Designing a helical minibinder for a Sporocytophaga kinase

The site on this Sporocytophaga kinase poses a problem of mixed chemistry. Its helices present hydrophobic side chains, including leucines and a phenylalanine, close to lysines and other polar groups. A binder has to cover the oily surface while leaving the charges with water or a suitable partner. All structures and outcomes here are computed predictions of the interface, and none is measured.

Target sequence: MVIIVSGLPGSGKSFFAEKLSKLIKAKYLSSDIIRKELISNPTYSKEEKEAVYEEMKIRLNSLLSEKTDVILDATFFKDELRKSFCKECAQHKTNCKIIIISASEEDIKHRVSSQRAFSDADYSVYLKMKEQFELPETEFLELDSSKTDINLMLFKAVEYIK

Starting binder sequence: GLSPEEIEAANRREQEQAEANVKSNERLQALIREKMQAILASGDTSGAARKEYGDLEMLLGSLPAELPFLKARLREARRKVGLPQ

The two are predicted to dock like this:
Amino acid sequence: MVIIVSGLPGSGKSFFAEKLSKLIKAKYLSSDIIRKELISNPTYSKEEKEAVYEEMKIRLNSLLSEKTDVILDATFFKDELRKSFCKECAQHKTNCKIIIISASEEDIKHRVSSQRAFSDADYSVYLKMKEQFELPETEFLELDSSKTDINLMLFKAVEYIK
Amino acid sequence: GLSPEEIEAANRREQEQAEANVKSNERLQALIREKMQAILASGDTSGAARKEYGDLEMLLGSLPAELPFLKARLREARRKVGLPQ
Repeated sequence: MVIIVSGLPGSGKSFFAEKLSKLIKAKYLSSDIIRKELISNPTYSKEEKEAVYEEMKIRLNSLLSEKTDVILDATFFKDELRKSFCKECAQHKTNCKIIIISASEEDIKHRVSSQRAFSDADYSVYLKMKEQFELPETEFLELDSSKTDINLMLFKAVEYIK
Repeated sequence: GLSPEEIEAANRREQEQAEANVKSNERLQALIREKMQAILASGDTSGAARKEYGDLEMLLGSLPAELPFLKARLREARRKVGLPQ
């Protein structure tokens, strides 16, 4: 099984995705980790983003050949991109599930502003990405990190992926 | 100013959320402990089994410590809506 964990910066996506991967014994693929491995001075250009997602897809295909459960942690703000990853899963006869992590604008603003030393994202980038974020046309689970504690989010995710 | 009706509705939503939070903590603890016991019962001592057990142990480690705080919030939320402790 493959689970796409999608969400904007500051949503709590990676914290959730990493814990879920440990709970269900899944391999954890993070676009942020892959970027750091491939690129010494990230610019977050379109070409850089495409290279990161292409590497993630290569790693996913290797894991799918081994029949390993996988969690994909990235913004995935375009539905076409999520669909392309689900197509890889279908080619290996593997189920693909989508979980979207959201948060209130006020929580996002606070979290992004407080992470200046760690994150390249800021509030203006968040607003642009929010405007561009596309909801899936297919079934998905949405979890609001502003309204739901992490343990309830994890429990709902486990019930959803059964 | 909220109206009495708005205050009651907010208190009820808070109480329902507090119930869900306690239940999810308890259910998640049970799920993790079940997985850990299954590993022990299998007798599997491989590196993969040890890693899985360690990951589960780390996830479990925070849940029992959080539960008393969640239960305290539930007791207060129940008081506000007239439910038993």

The 85-residue binder meets the site with two helices: the first lies against target L23, N151, L152, L154, F155 and V158, and the second against target K19, K22, L23, K25 and N151. Each candidate makes swaps in the incumbent, the best design so far, and is compared with it.

What happens with Q to L at position 17, N to S at position 25 and L to Q at position 28?

Prediction: Predicted affinity is far lower, so the starting design stays. On the first helix, binder Q17 and N25 only graze the target, whereas L28 rests against target L23, N151 and L154. The candidate has no reliable pose. A polar amide in that largely oily spot is a plausible cause, though the swaps are not tested separately.

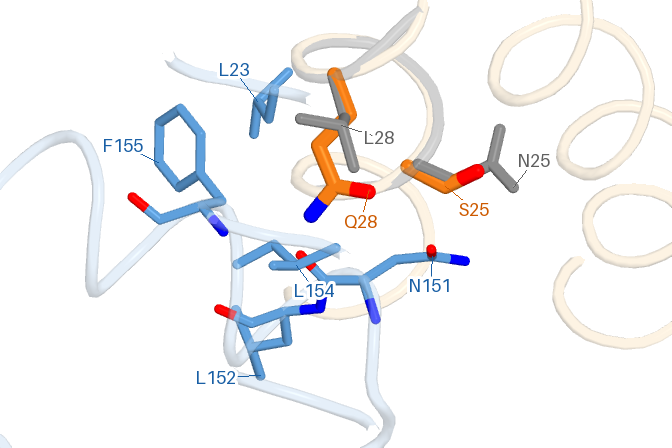
L to Q at position 28 and N to S at position 25, overlaid on the earlier pose near target L23, N151 and L154, with old side chains gray, new ones orange and target residues blue. These views use one predicted model apiece and draw its polar contacts as dashes; some don't hold up in repeat predictions, and the text doesn't count them.

How does the binder fare with N to H at position 25, L to F at position 28 and K to E at position 35?

Prediction: These swaps are expected to reduce affinity greatly and are dropped. No dependable complex emerges. Binder N25 and K35 merely brush target N151 and L23, respectively, so suspicion falls on position 28. Phenylalanine is hydrophobic, but its rigid ring may not fit where leucine does.

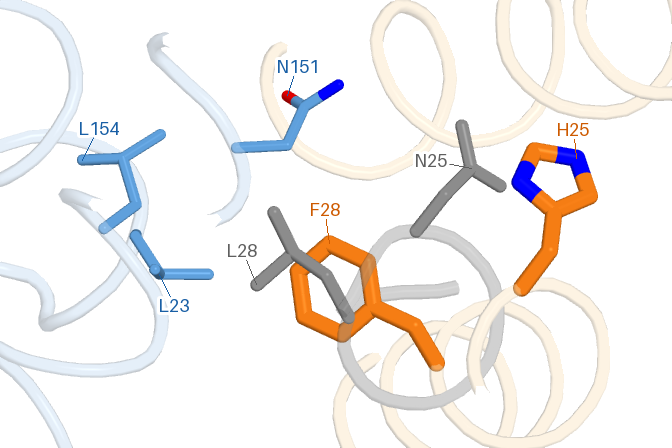
L to F at position 28 and N to H at position 25, overlaid on the earlier pose near target L23, N151 and L154.

What follows from L to K at position 31 and D to N at position 55?

Prediction: The incumbent stays, as predicted affinity is much lower. Binder L31 covers target V158, and D55 on the second helix lies against target K22. One swap brings charge to a hydrophobic contact, and the other removes an acid beside a lysine. Either could explain why the candidate cannot be placed with confidence.

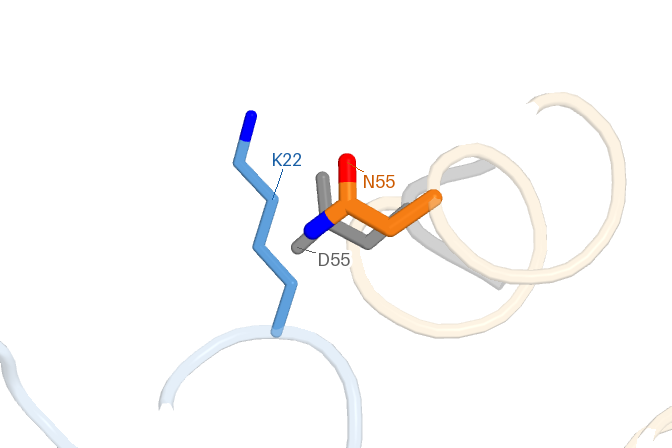
D to N at position 55, overlaid on the earlier pose beside target K22.

What does Q to E at position 17 do?

Prediction: Predicted affinity is higher, and this candidate becomes the incumbent. Binder Q17 grazes target K147 and L152, while E17 grazes only K147. A negative charge near that lysine may help, although no salt bridge appears.

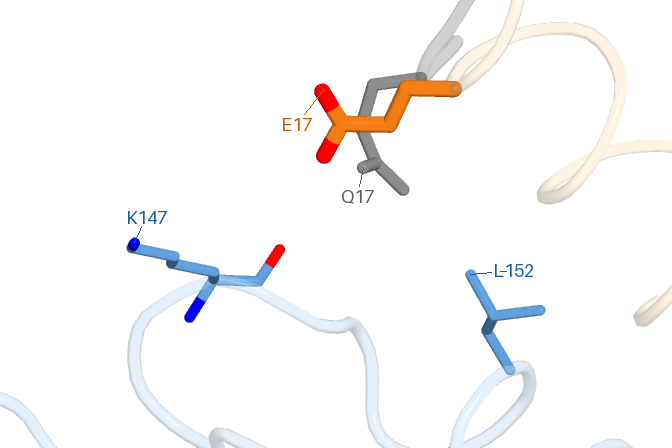
Q to E at position 17, with target K147 and L152.

What is the effect of S to L at position 24 and L to I at position 56?

Prediction: The pair is expected to reduce affinity sharply and is discarded. Binder S24 sits against target L152, and L56 against target L23; afterwards the pose is uncertain. Leucine may crowd the space serine occupies, or isoleucine, which branches nearer the backbone, may fit poorly at 56.

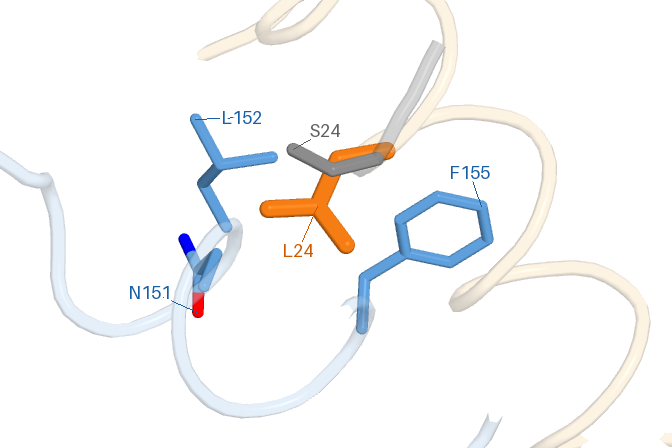
S to L at position 24, overlaid on the earlier pose near target N151, L152 and F155.

What comes of R to K at position 27, D to E at position 55 and L to F at position 59?

Prediction: Predicted affinity is far lower, and the incumbent holds. Binder R27 leans on target F155, D55 on K22, and L59 on K19, K22 and L23. No trustworthy pose remains. Charges are preserved, so shape may be at issue, perhaps a ring too bulky for the space between target L23 and the lysines.

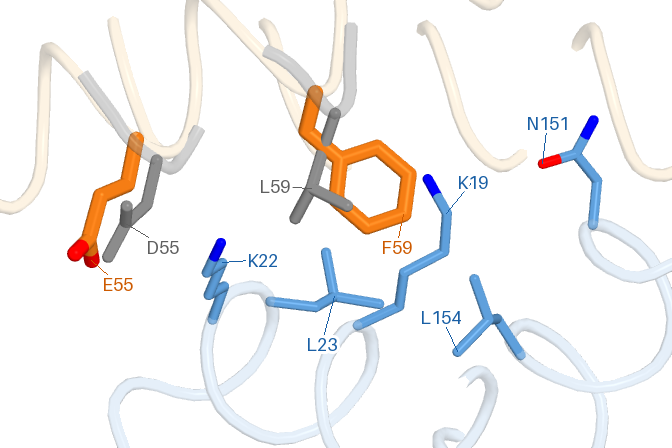
L to F at position 59 and D to E at position 55, with target K19, K22 and L23.

How do A to G at position 20, N to Q at position 21 and E to V at position 52 affect the design?

Prediction: They are expected to reduce affinity by a wide margin and are not kept. The binder adopts a different pose. Its light touches on target L152 and D149 from positions 20 and 21 vanish, and V52 meets target K162, whereas E52 forms a salt bridge with target K25. Losing that charge pair may unseat the binder, though glycine could also loosen the first helix.

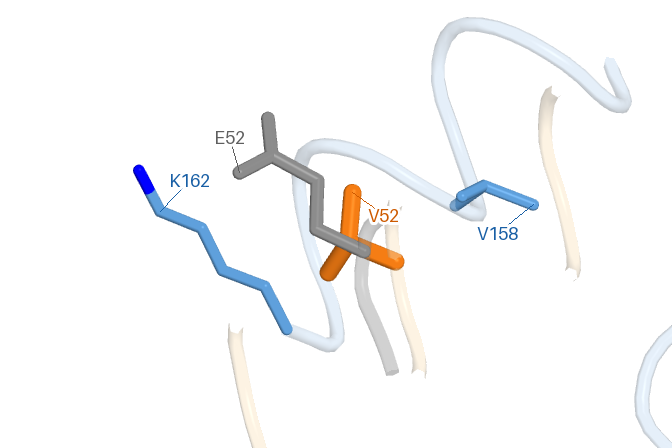
E to V at position 52, with the old binder overlaid on the new pose near target V158 and K162.

What happens with L to M at position 2?

Prediction: Predicted affinity is essentially unchanged, so L2 stays. In this loop at the start of the binder, neither side chain makes lasting contact with the target.

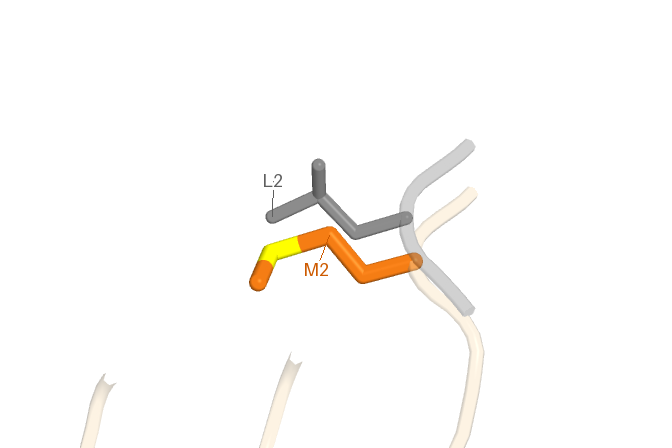
L to M at position 2, with no target residue near enough to draw.

What results from L to S at position 28, L to Y at position 59 and L to K at position 63?

Prediction: Predicted affinity is much lower, and the candidate is set aside. In the incumbent, binder L28 meets target N151 and L154, L59 meets K19, K22 and L23, and L63 meets N151. Small polar, bulky aromatic and charged replacements probably disrupt this leucine cluster together, leaving no convincing pose.

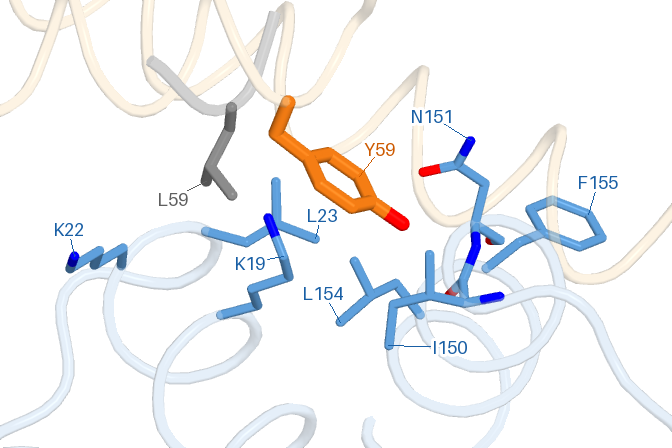
L to Y at position 59, overlaid on the earlier pose near target K19, K22, L23 and L154.

What is the effect of Q to L at position 15, K to H at position 23 and F to E at position 69?

Prediction: The set is expected to enhance affinity and joins E17 in the new incumbent. Binder K23 has no persistent target contact, but H23 settles against target F155, a reasonable partner for its flat ring. Positions 15 and 69 stay off the interface. Histidine offers the visible explanation, although its contribution is not isolated.

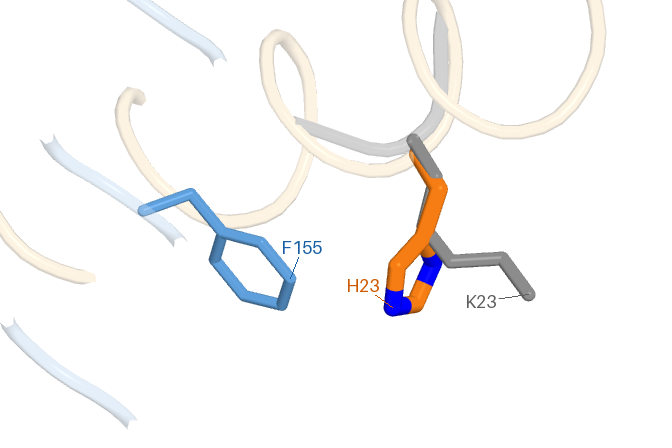
K to H at position 23, beside target F155.

What does R to K at position 27 do alone?

Prediction: Predicted affinity is about the same, and R27 stays. Both side chains lie against target F155. Lysine avoids arginine's close approach to the like-charged target K162, without clear benefit. This tolerance suggests that the earlier loss involving this swap owes more to position 55 or 59.

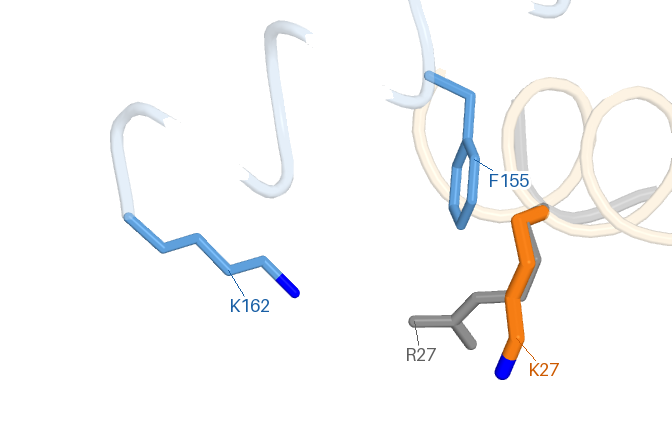
R to K at position 27, with target F155 and K162.

How does the binder fare with N to R at position 11 and S to I at position 24?

Prediction: The incumbent remains, because predicted affinity is lower. Position 11 is off the interface either way. Binder I24 touches target L152 and F155, as S24 does, but binder A20 loses contact with L152. The larger side chain may prop the helix away from the target.

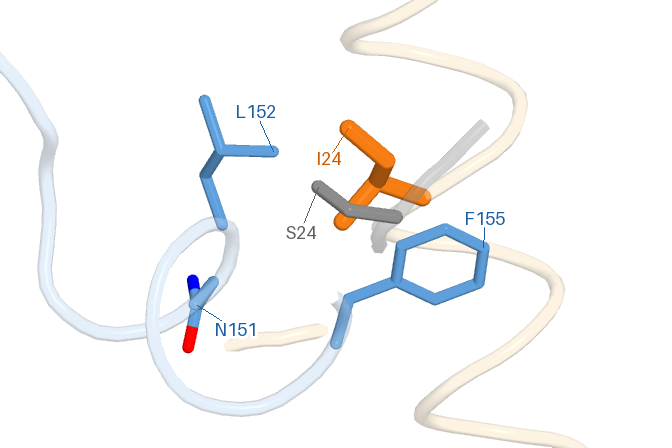
S to I at position 24, with target N151, L152 and F155.

What follows from S to I at position 24, L to F at position 59 and L to T at position 70?

Prediction: A large reduction in affinity is expected, so none is kept. Binder S24 contacts target L152 and F155, L59 contacts K19, K22 and L23, and L70 has no stable partner. The pose becomes unreliable. Since the previous candidate holds a pose with I24, the ring at 59 is again a suspect.

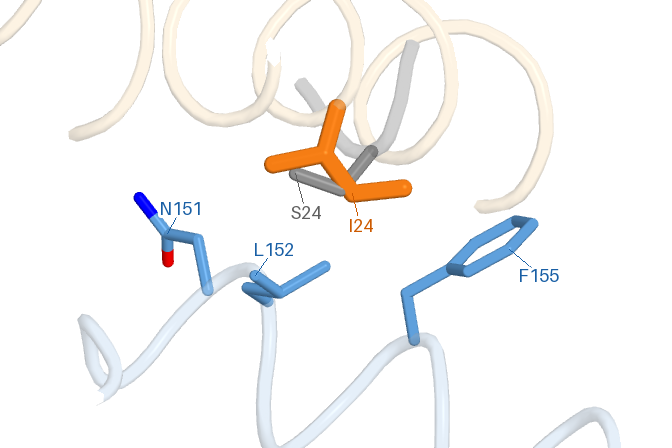
S to I at position 24, shown near target N151, L152 and F155.

What comes of L to M at position 28, L to D at position 31 and K to L at position 35?

Prediction: Predicted affinity is far lower, leaving the incumbent in place. Binder L28 now rests on target N151 and F155, L31 covers V158, and K35 skims L23. The candidate finds no credible pose. Burying aspartate against valine should be costly, echoing the lysine tried at 31, but the other swaps may contribute.

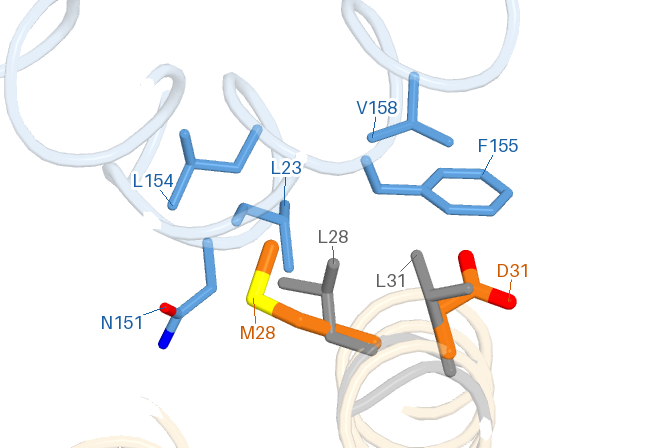
L to M at position 28 and L to D at position 31, overlaid on the earlier pose near target N151, F155 and V158.

What happens with P to I at position 64 and L to Y at position 70?

Prediction: Predicted affinity is higher, and both swaps enter the incumbent. Binder L70 makes no sustained target contact, while Y70 lies against target D149 and hydrogen bonds to it, as suits a hydroxyl beside a carboxylate. Binder N21 also settles onto D149, and L59 loses target K19. Position 64 stays off the interface, but replacing proline may steady the second helix, so the credit cannot be divided.

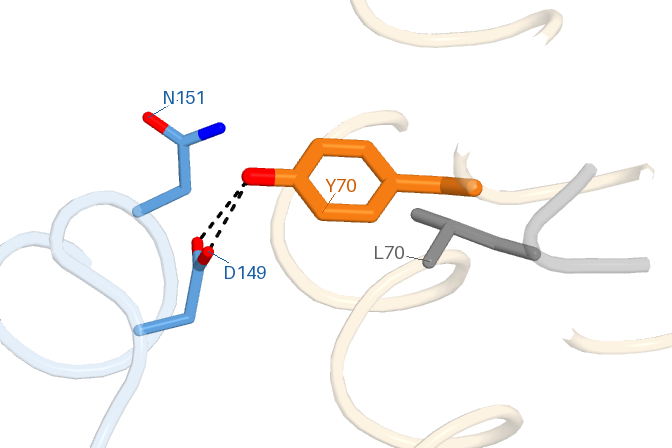
L to Y at position 70, with target D149 and N151.

What results from N to Y at position 25 and E to L at position 66?

Prediction: These swaps are expected to reduce affinity markedly and are dropped. Binder N25 grazes target N151, and E66 hydrogen bonds to it. Leucine's side chain cannot make that bond, and tyrosine may crowd the same area. Either could account for the lack of a dependable pose.

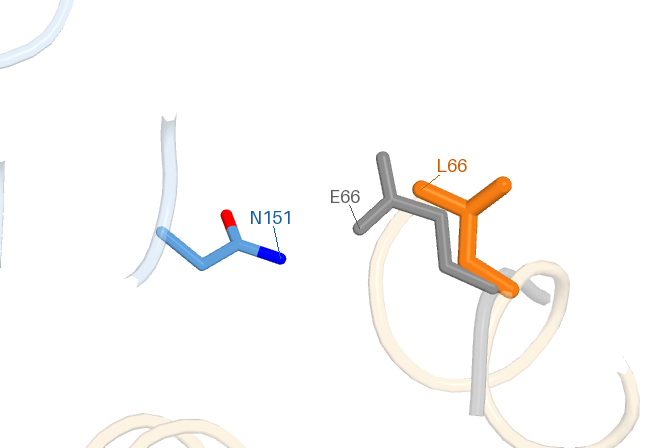
E to L at position 66, overlaid on the earlier pose beside target N151.

The best design overall carries L15, E17, H23, I64, E69 and Y70. Its predicted affinity is far higher than the starting design's, and its interface is modelled with confidence.

Final binder sequence: GLSPEEIEAANRRELEEAEANVHSNERLQALIREKMQAILASGDTSGAARKEYGDLEMLLGSLIAELPEYKARLREARRKVGLPQ

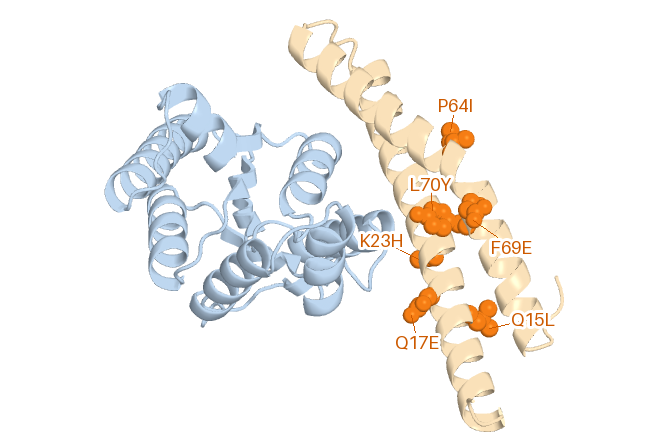
The final complex, with the target pale blue, the binder pale orange and side chains that differ from the start as orange spheres.

The predictions favor an aliphatic center: binder L28 against target N151, L154 and F155, L31 against V158, I32 against L23, L59 against K22 and L23, and L63 against N151. Beside it, they favor a small serine at 24, histidine at 23, and arginine or lysine at 27, all facing target F155.

Around the edge, they favor polar partners: binder E52 for target K25, D55 for K22, E66 for N151, Y70 and N21 for D149, and E17 near K147. The features to avoid appear to be charge at 31, rings at 28 or 59, polar residues at 28, extra bulk at 24, and loss of the acids at 52 and 66. Most of these preferences are inferred from swaps made together, so each is less certain than the outcome of its whole candidate.